Designing a minibinder against YafQ

How do you grip a surface where positive, negative and greasy side chains lie close together? That is the problem posed by this site on YafQ, a bacterial mRNA interferase. A charge that suits one residue may repel its neighbor, and covering a polar group means taking away its water.

The target sequence is: MPRSLDETSQFKRDKKRVKRSGRHDWAKMLDVVQALMNDRLLPAKHRDHELAGEYAGVRECHVEPDWLLIYEKSGSLASGTLTLIRTGSHSDLF

The starting design, a three-helix minibinder, is: MPSLRERLLEAVERFLAAAARAIAEEDPEPWLRRAKRVANEIFRLAEQYWREPDRMPPEEAAEAERLLDIFYKALDYLRYEHALRRRRRRRRRQ

Modelled complex:
């Protein structure tokens, strides 16, 4: 069973901004999220990695070269959650 | 006409130089703007690579991957250093 999916308020705002820009194919985000929900390894090009320091446990991956997904997993696969925290370009999230 | 690998090498070198200046200088803003413009060039090159990974000889693809790894690590470091400098400026009184 895949993880439950949760979206933060900030992610929902980021999602609206990204969709309105028309620059990105949201199907690519859905593919990445589906893989994460099932604990599948992402291909290396997505550069999935854990953030450092006070953000330990929070992860970042690249849906496209300048399209980031910030997320966190809690619990185990069958009963855990995938939380989508932020999305956008490097400029949006700097 | 330079190859994708050669263009990526040149762009990554320019990015690293601008990032180093942004970290070293008291006024990082001109160097951050330059780093951002070069980063945008690298993102476009990375998109080209993602679209056609099988067109490259294996050695060239491996080198492109190494260059992209260097770039993203430096970009992440620049994000972290910029955040730290903003926090320090907010705490200081003049």
């Amino acid at each position: 069973m895949p993880r439950s999916l949760d979206e933060t308020s900030q992610f929902k705002r980021d999602k609206k901004r990204v969709k309105r820009s028309g620059r990105h194919d949201w199907a690519k985000m859905l593919d990445v999220v589906q893989a994460l929900m099932n604990d599948r390894l992402l291909p290396a090009k997505h550069r999935d990695h854990e953030l450092a320091g006070e953000y330990a446990g929070v992860r970042e991956c690249h849906v496209e070269p300048d399209w980031l997904l910030i997320y966190e997993k809690s619990g185990s696969l069958a009963s855990g959650t995938l939380t989508l925290i932020r999305t956008g370009s490097h400029s949006d999230l700097f | 006409m330079p190859s994708l690998r050669e263009r990526l090498l040149e762009a990554v070198e320019r990015f690293l130089a601008a990032a180093a200046r942004a970290i070293a200088e008291e006024d990082p803003e001109p160097w951050l703007r330059r780093a951002k413009r070069v980063a945008n060039e690298i993102f476009r090159l990375a998109e080209q690579y993602w679209r056609e990974p099988d067109r490259m000889p294996p050695e060239e693809a491996a080198e492109a991957e190494r260059l992209l790894d260097i770039f993203y690590k430096a970009l992440d470091y620049l994000r972290y250093e910029h955040a730290l400098r903003r926090r320090r400026r907010r705490r200081r009184r003049q």

Each round applies script-chosen edits to the best design so far. All structures, and whether binding goes up or down, are computed predictions that no measurement has confirmed.

Round 1: what do Y72R and L75M, both in helix 3, do?

Prediction: The calculation strongly disfavors them. In the starting binder, Tyr72 lies against the target's Arg47, His62 and His90 and hydrogen-bonds to its Pro65 backbone, while Leu75 covers target His90 and Phe94. The variant has no reliable placement. Arginine may be unwelcome beside target Arg47, but either edit could be responsible.

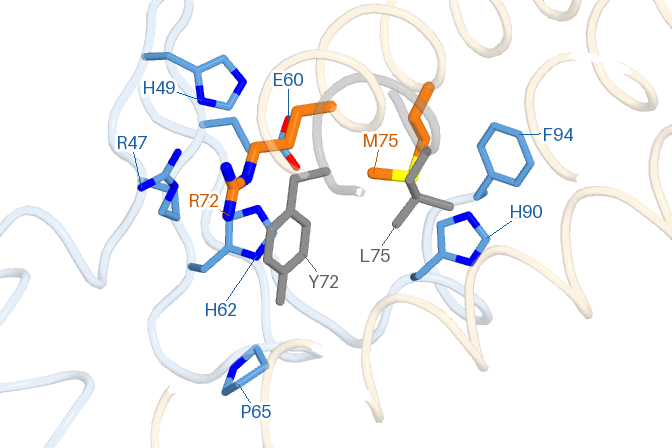
Y72R and L75M near target Arg47, His62, Pro65, His90 and Phe94, with old side chains gray, new ones orange and target residues blue. Each close-up shows one of several predicted models, with close polar atoms joined by dashes; the text counts only contacts that most of the models share.

Round 2: how about L32I and W50Y in helix 2, with D76R in helix 3?

Prediction: This set is favored and carried forward. Binder Tyr50 keeps the tryptophan's packing against target Lys45 and Pro65, gives up Val63 and Glu64, and adds a hydrogen bond to Arg47. Binder Arg76 rests on target His49 and replaces an aspartate near target Glu60, plausibly relieving repulsion. Binder position 32 makes no lasting contact either way.

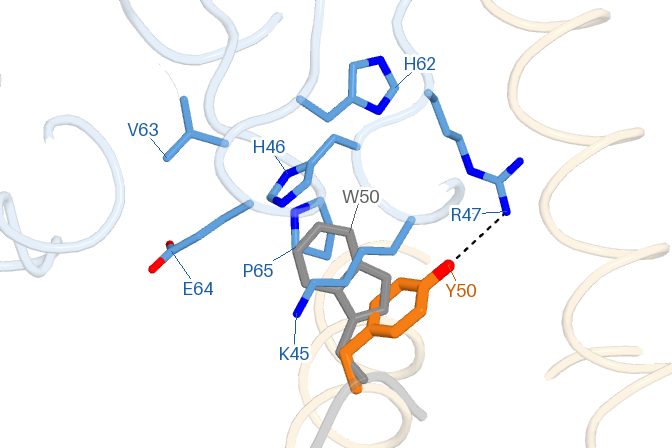
W50Y beside target Lys45, Arg47, Val63, Glu64 and Pro65.

Round 3: what follows from E47D and Y50R in helix 2, plus E65Y and R79K in helix 3?

Prediction: They are heavily disfavored. The edits alter binder Glu47 and Tyr50, which touch target Pro65, and binder Glu65 and Arg79, which form salt bridges with target Arg47 and Glu60 respectively. Disturbed charge pairing is a possible cause, though no dependable complex emerges to show it.

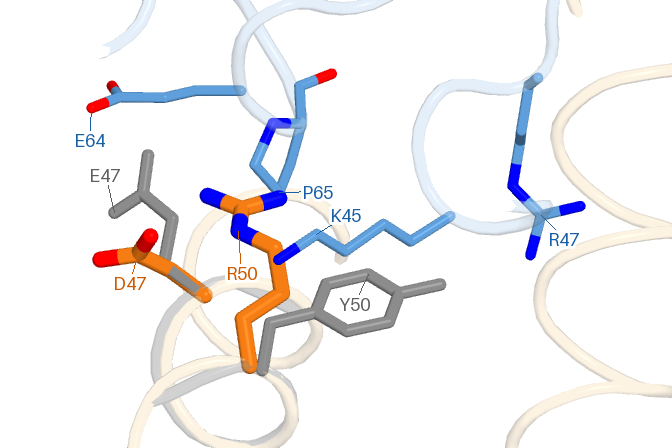
Y50R and E47D overlaid on the earlier pose, near target Lys45, Arg47, Glu64 and Pro65.

Round 4: how do F43H, E47F, L68Y and Y72F fare?

Prediction: The calculation disfavors them by a wide margin. The binder's Phe43, in helix 2, normally sits against target Pro65, Asp66 and His90, and histidine makes that patch more polar. Y72F removes the hydroxyl that can bond to the target backbone. Both losses may matter, but the new contacts are uncertain.

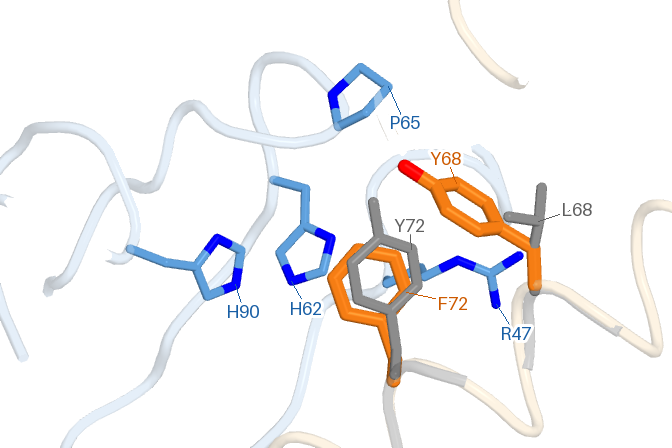
Y72F and L68Y overlaid on the earlier pose, near target Arg47, His62, Pro65 and His90.

Round 5: what about R5A in helix 1 and L75I in helix 3?

Prediction: The pair is favored, and both edits stay. Binder position 5 is off the interface, and Ile75 meets target His90 as the leucine does. Elsewhere, binder Ile32, Lys36 and Leu78 gain contact with target Phe94. Better burial of that greasy ring may explain the gain, though neither edit can be credited alone.

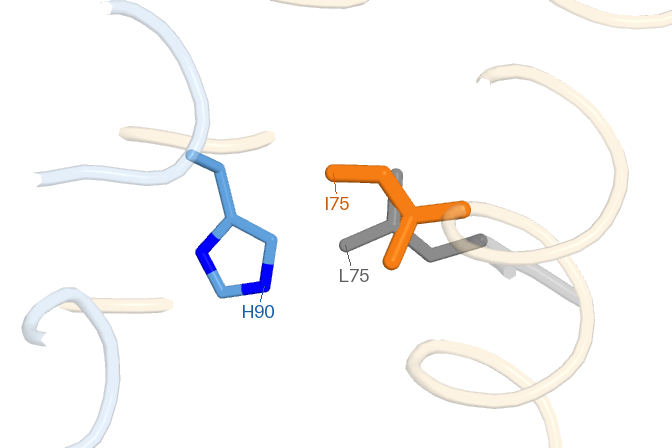
L75I beside target His90.

Round 6: what happens with R21Q in helix 1 and N40E in helix 2?

Prediction: The calculation is indifferent, so neither is kept. Binder position 21 does not engage the target. Binder Asn40 only grazes target Asp66, and glutamate puts a like charge there with no evident net cost.

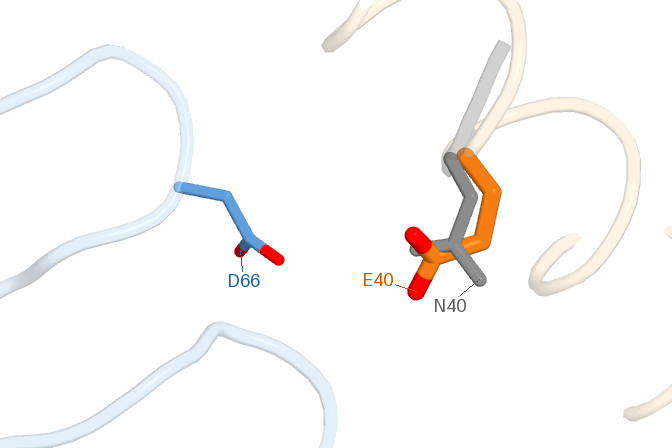
N40E beside target Asp66.

Round 7: how does the design respond to Q48E in helix 2 and D54E in the following loop?

Prediction: The result is neutral, and the pair is dropped. Neither position holds a contact with the target before or after.

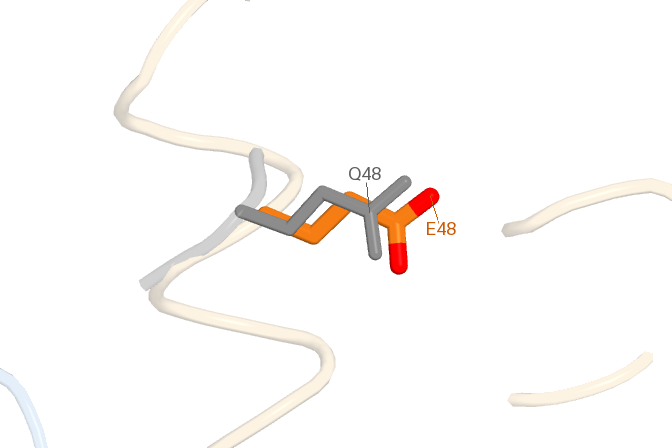
Q48E, with no target residue close enough to draw.

Round 8: what comes of A18V and R21Q in helix 1, with P28D and Y50L in helix 2?

Prediction: Favored by the calculation, this becomes the best design so far. Of these binder positions, only 50 touches the target. Leucine keeps the packing against target Pro65 but loses Lys45 and the hydrogen bond to Arg47, suggesting that those are dispensable. Meanwhile, binder Lys36 gains contact with target Ser91, and binder Ile75 with target Phe94.

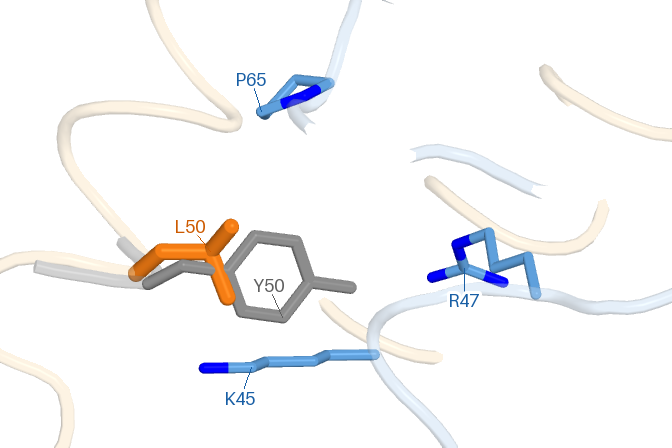
Y50L beside target Lys45, Arg47 and Pro65.

Round 9: what if helix 3 takes E65V, L68E, Y72L and I75N?

Prediction: The combination is strongly disfavored. It removes the binder's Glu65 salt bridge and its Tyr72 ring and hydroxyl, and puts a polar amide where Ile75 meets target His90 and Phe94. Together these losses probably explain why no convincing binding arrangement appears.

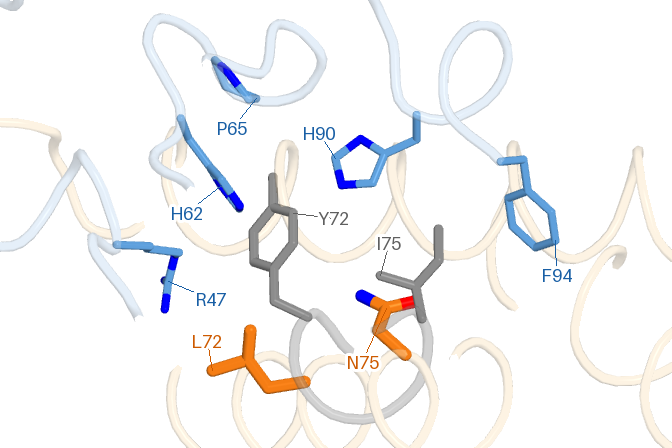
Y72L and I75N overlaid on the earlier pose, near target Arg47, His62, Pro65, His90 and Phe94.

Round 10: where do N40G, L50E, D54G and L84K lead?

Prediction: They are neither favored nor disfavored, and are set aside. Binder Glu50 still leans on target Pro65, presumably through the carbon part of its side chain. The other positions have little or no contact to lose.

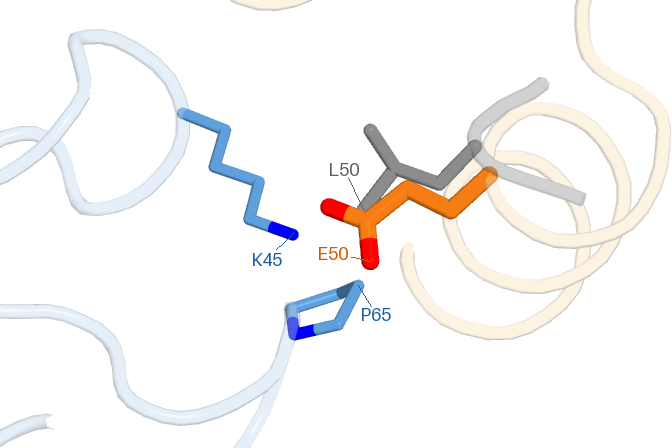
L50E beside target Lys45 and Pro65.

Round 11: what is the effect of I32Y and I75Q?

Prediction: The calculation disfavors the pair. Binder Tyr32 only brushes target Phe94, while Gln75 leaves that ring and hardly reaches target His90. Binder Lys36 also loses target Ser91 and Phe94, and binder Phe43 loses target Pro65. Compact, nonpolar isoleucines seem to fit this patch better than the bulkier or more polar replacements.

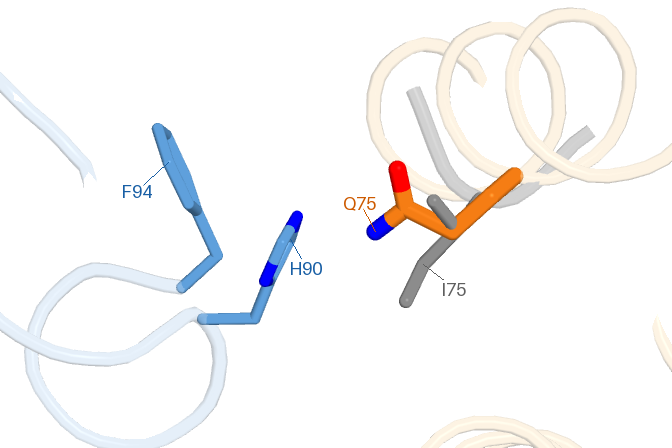
I75Q beside target His90 and Phe94.

Round 12: how about A46F and E47K in helix 2, with L68Q and R76V in helix 3?

Prediction: These are sharply disfavored. Binder Ala46 sits against target Pro65, where a phenyl ring may not fit, and valine may be too short to replace binder Arg76 on target His49. Without a trustworthy model of the complex, both remain guesses.

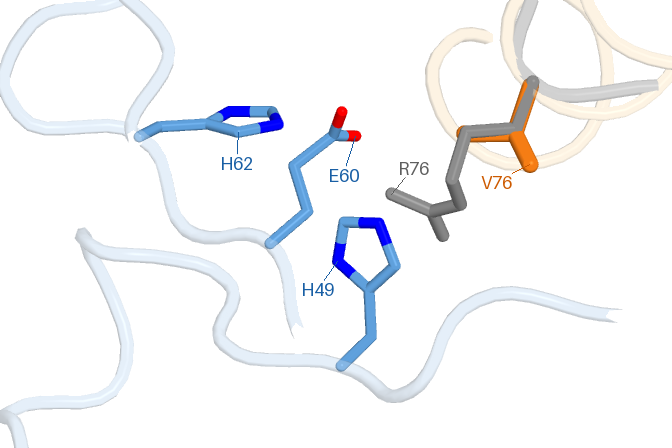
R76V overlaid on the earlier pose, near target His49, Glu60 and His62.

Round 13: what do Y72F, I75R, R76E and R87Y do to helix 3?

Prediction: The calculation strongly disfavors them. The binder gives up its Tyr72 hydroxyl, its nonpolar Ile75 and the salt bridge from its Arg87 to target Glu54. An acid also returns to position 76, possibly repelling target Glu60. The variant cannot be placed with confidence.

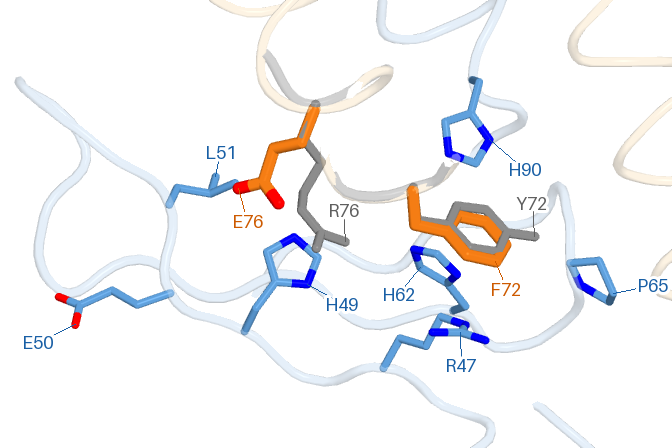
Y72F and R76E overlaid on the earlier pose, near target Arg47, His49, His62 and Pro65.

Round 14: how do E47R, I75V and R87K turn out?

Prediction: They are heavily disfavored. Binder Glu47 lies near target Glu64, so reversing its charge looks helpful on paper, and the other edits merely shorten side chains facing target Phe94 and Glu54. Yet no clear binding mode results, and the old contacts do not explain so large a drop.

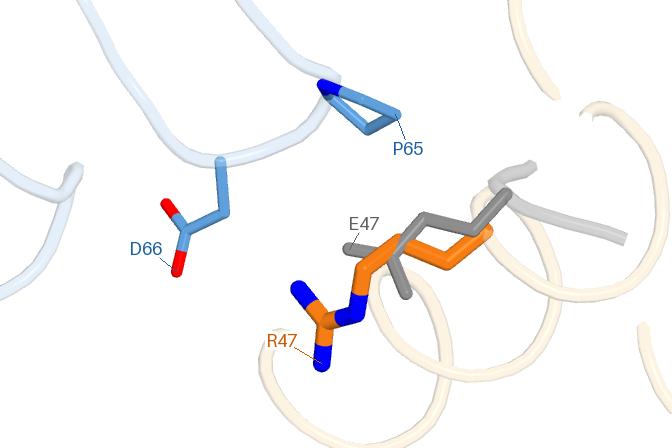
E47R near target Pro65 and Asp66.

Round 15: what happens with A46Y, I75V, L78P and R87E?

Prediction: This set is greatly disfavored. The bound geometry is unresolved, but tyrosine could crowd target Pro65, and glutamate would put a like charge opposite target Glu54. Proline replaces a leucine that touches target Phe94 and may also kink helix 3.

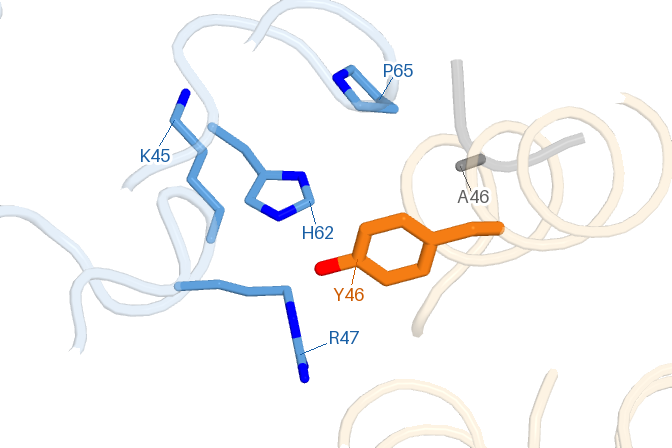
A46Y near target Lys45, Arg47, His62 and Pro65.

Round 16: what about K36R, D69Y, R76K and R79F?

Prediction: The calculation disfavors them by a large margin. New contacts do form: binder Arg36 hydrogen-bonds to target Ser91, Lys76 engages target His49, Glu60 and Phe94, and Phe79 lies against target His90, Ser91 and Phe94. Binder Tyr69, like the aspartate, only skims target Arg47. However, the binder's Arg79 salt bridge is gone, and its Ile32, Ile75 and Leu78 all lose target Phe94. The new contacts apparently displace more valuable ones.

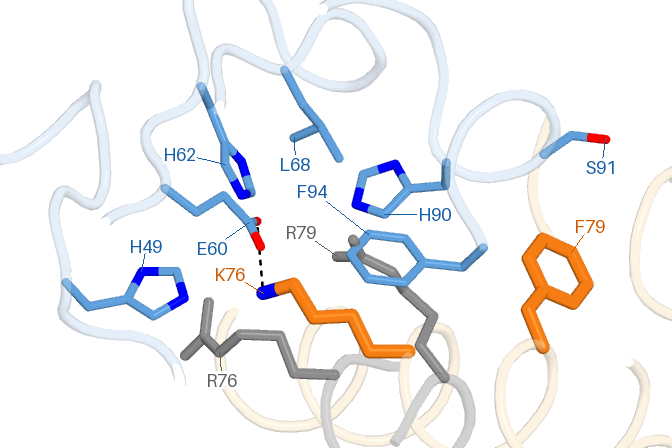
R79F and R76K near target His49, Glu60, His90, Ser91 and Phe94.

Round 17: what follows from R55S in the loop, with E59R, A74R and R85K in helix 3?

Prediction: The calculation favors these edits, and they are kept. None of the positions steadily touches the target before or after, so direct contacts offer no explanation.

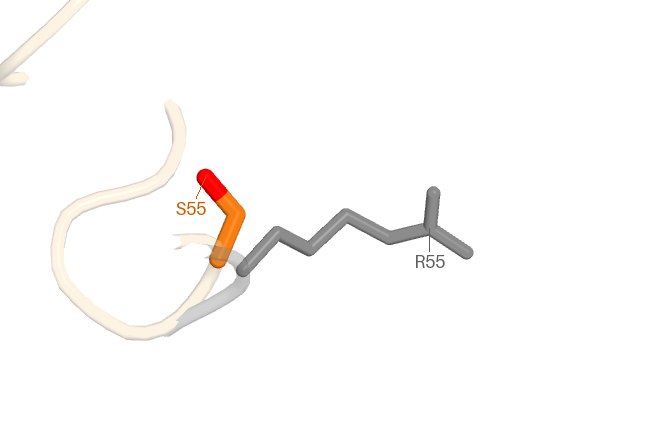
R55S, with no target residue close enough to draw.

The best design overall comes from round 17 and is strongly favored over the start. It carries R5A, A18V, R21Q, P28D, L32I, W50L (by way of tyrosine), R55S, E59R, A74R, L75I, D76R and R85K.

Its sequence is: MPSLAERLLEAVERFLAVAAQAIAEEDDEPWIRRAKRVANEIFRLAEQYLREPDSMPPREAAEAERLLDIFYKRIRYLRYEHALKRRRRRRRRQ

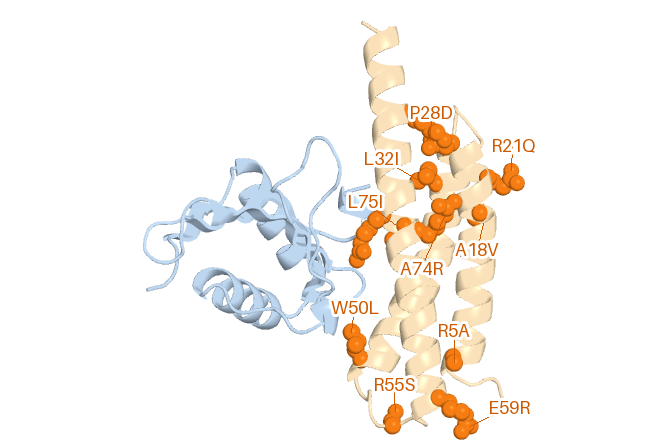
The final complex, with the target pale blue, the binder pale orange and side chains that differ from the start as orange spheres.

So what does YafQ want from a binder? The predictions favor a snug, largely aliphatic wrap around target Phe94, built from binder Ile32, Ile75 and Leu78 and edged by Lys36, Arg79 and His82, with Arg86 bonding to the target backbone there. Around target Pro65, they favor keeping the binder's aromatic Phe43, small Ala46 and hydrogen-bonding Tyr72, along with Glu47 despite its acidic neighbor. Binder position 50 is more forgiving, accepting leucine or glutamate.

The favored charges match their local partners: binder Glu65 and Asp69 face target Arg47, while binder Arg76, Arg79 and Arg87 meet target His49, Glu60 and Glu54 respectively. Because every edit comes in a group, the cautions are inferences, but the predictions argue against replacing the binder's Tyr72, adding bulk at 46, placing polar groups at 75 or acids at 76 and 87, and gaining new contacts at the expense of the packing around target Phe94.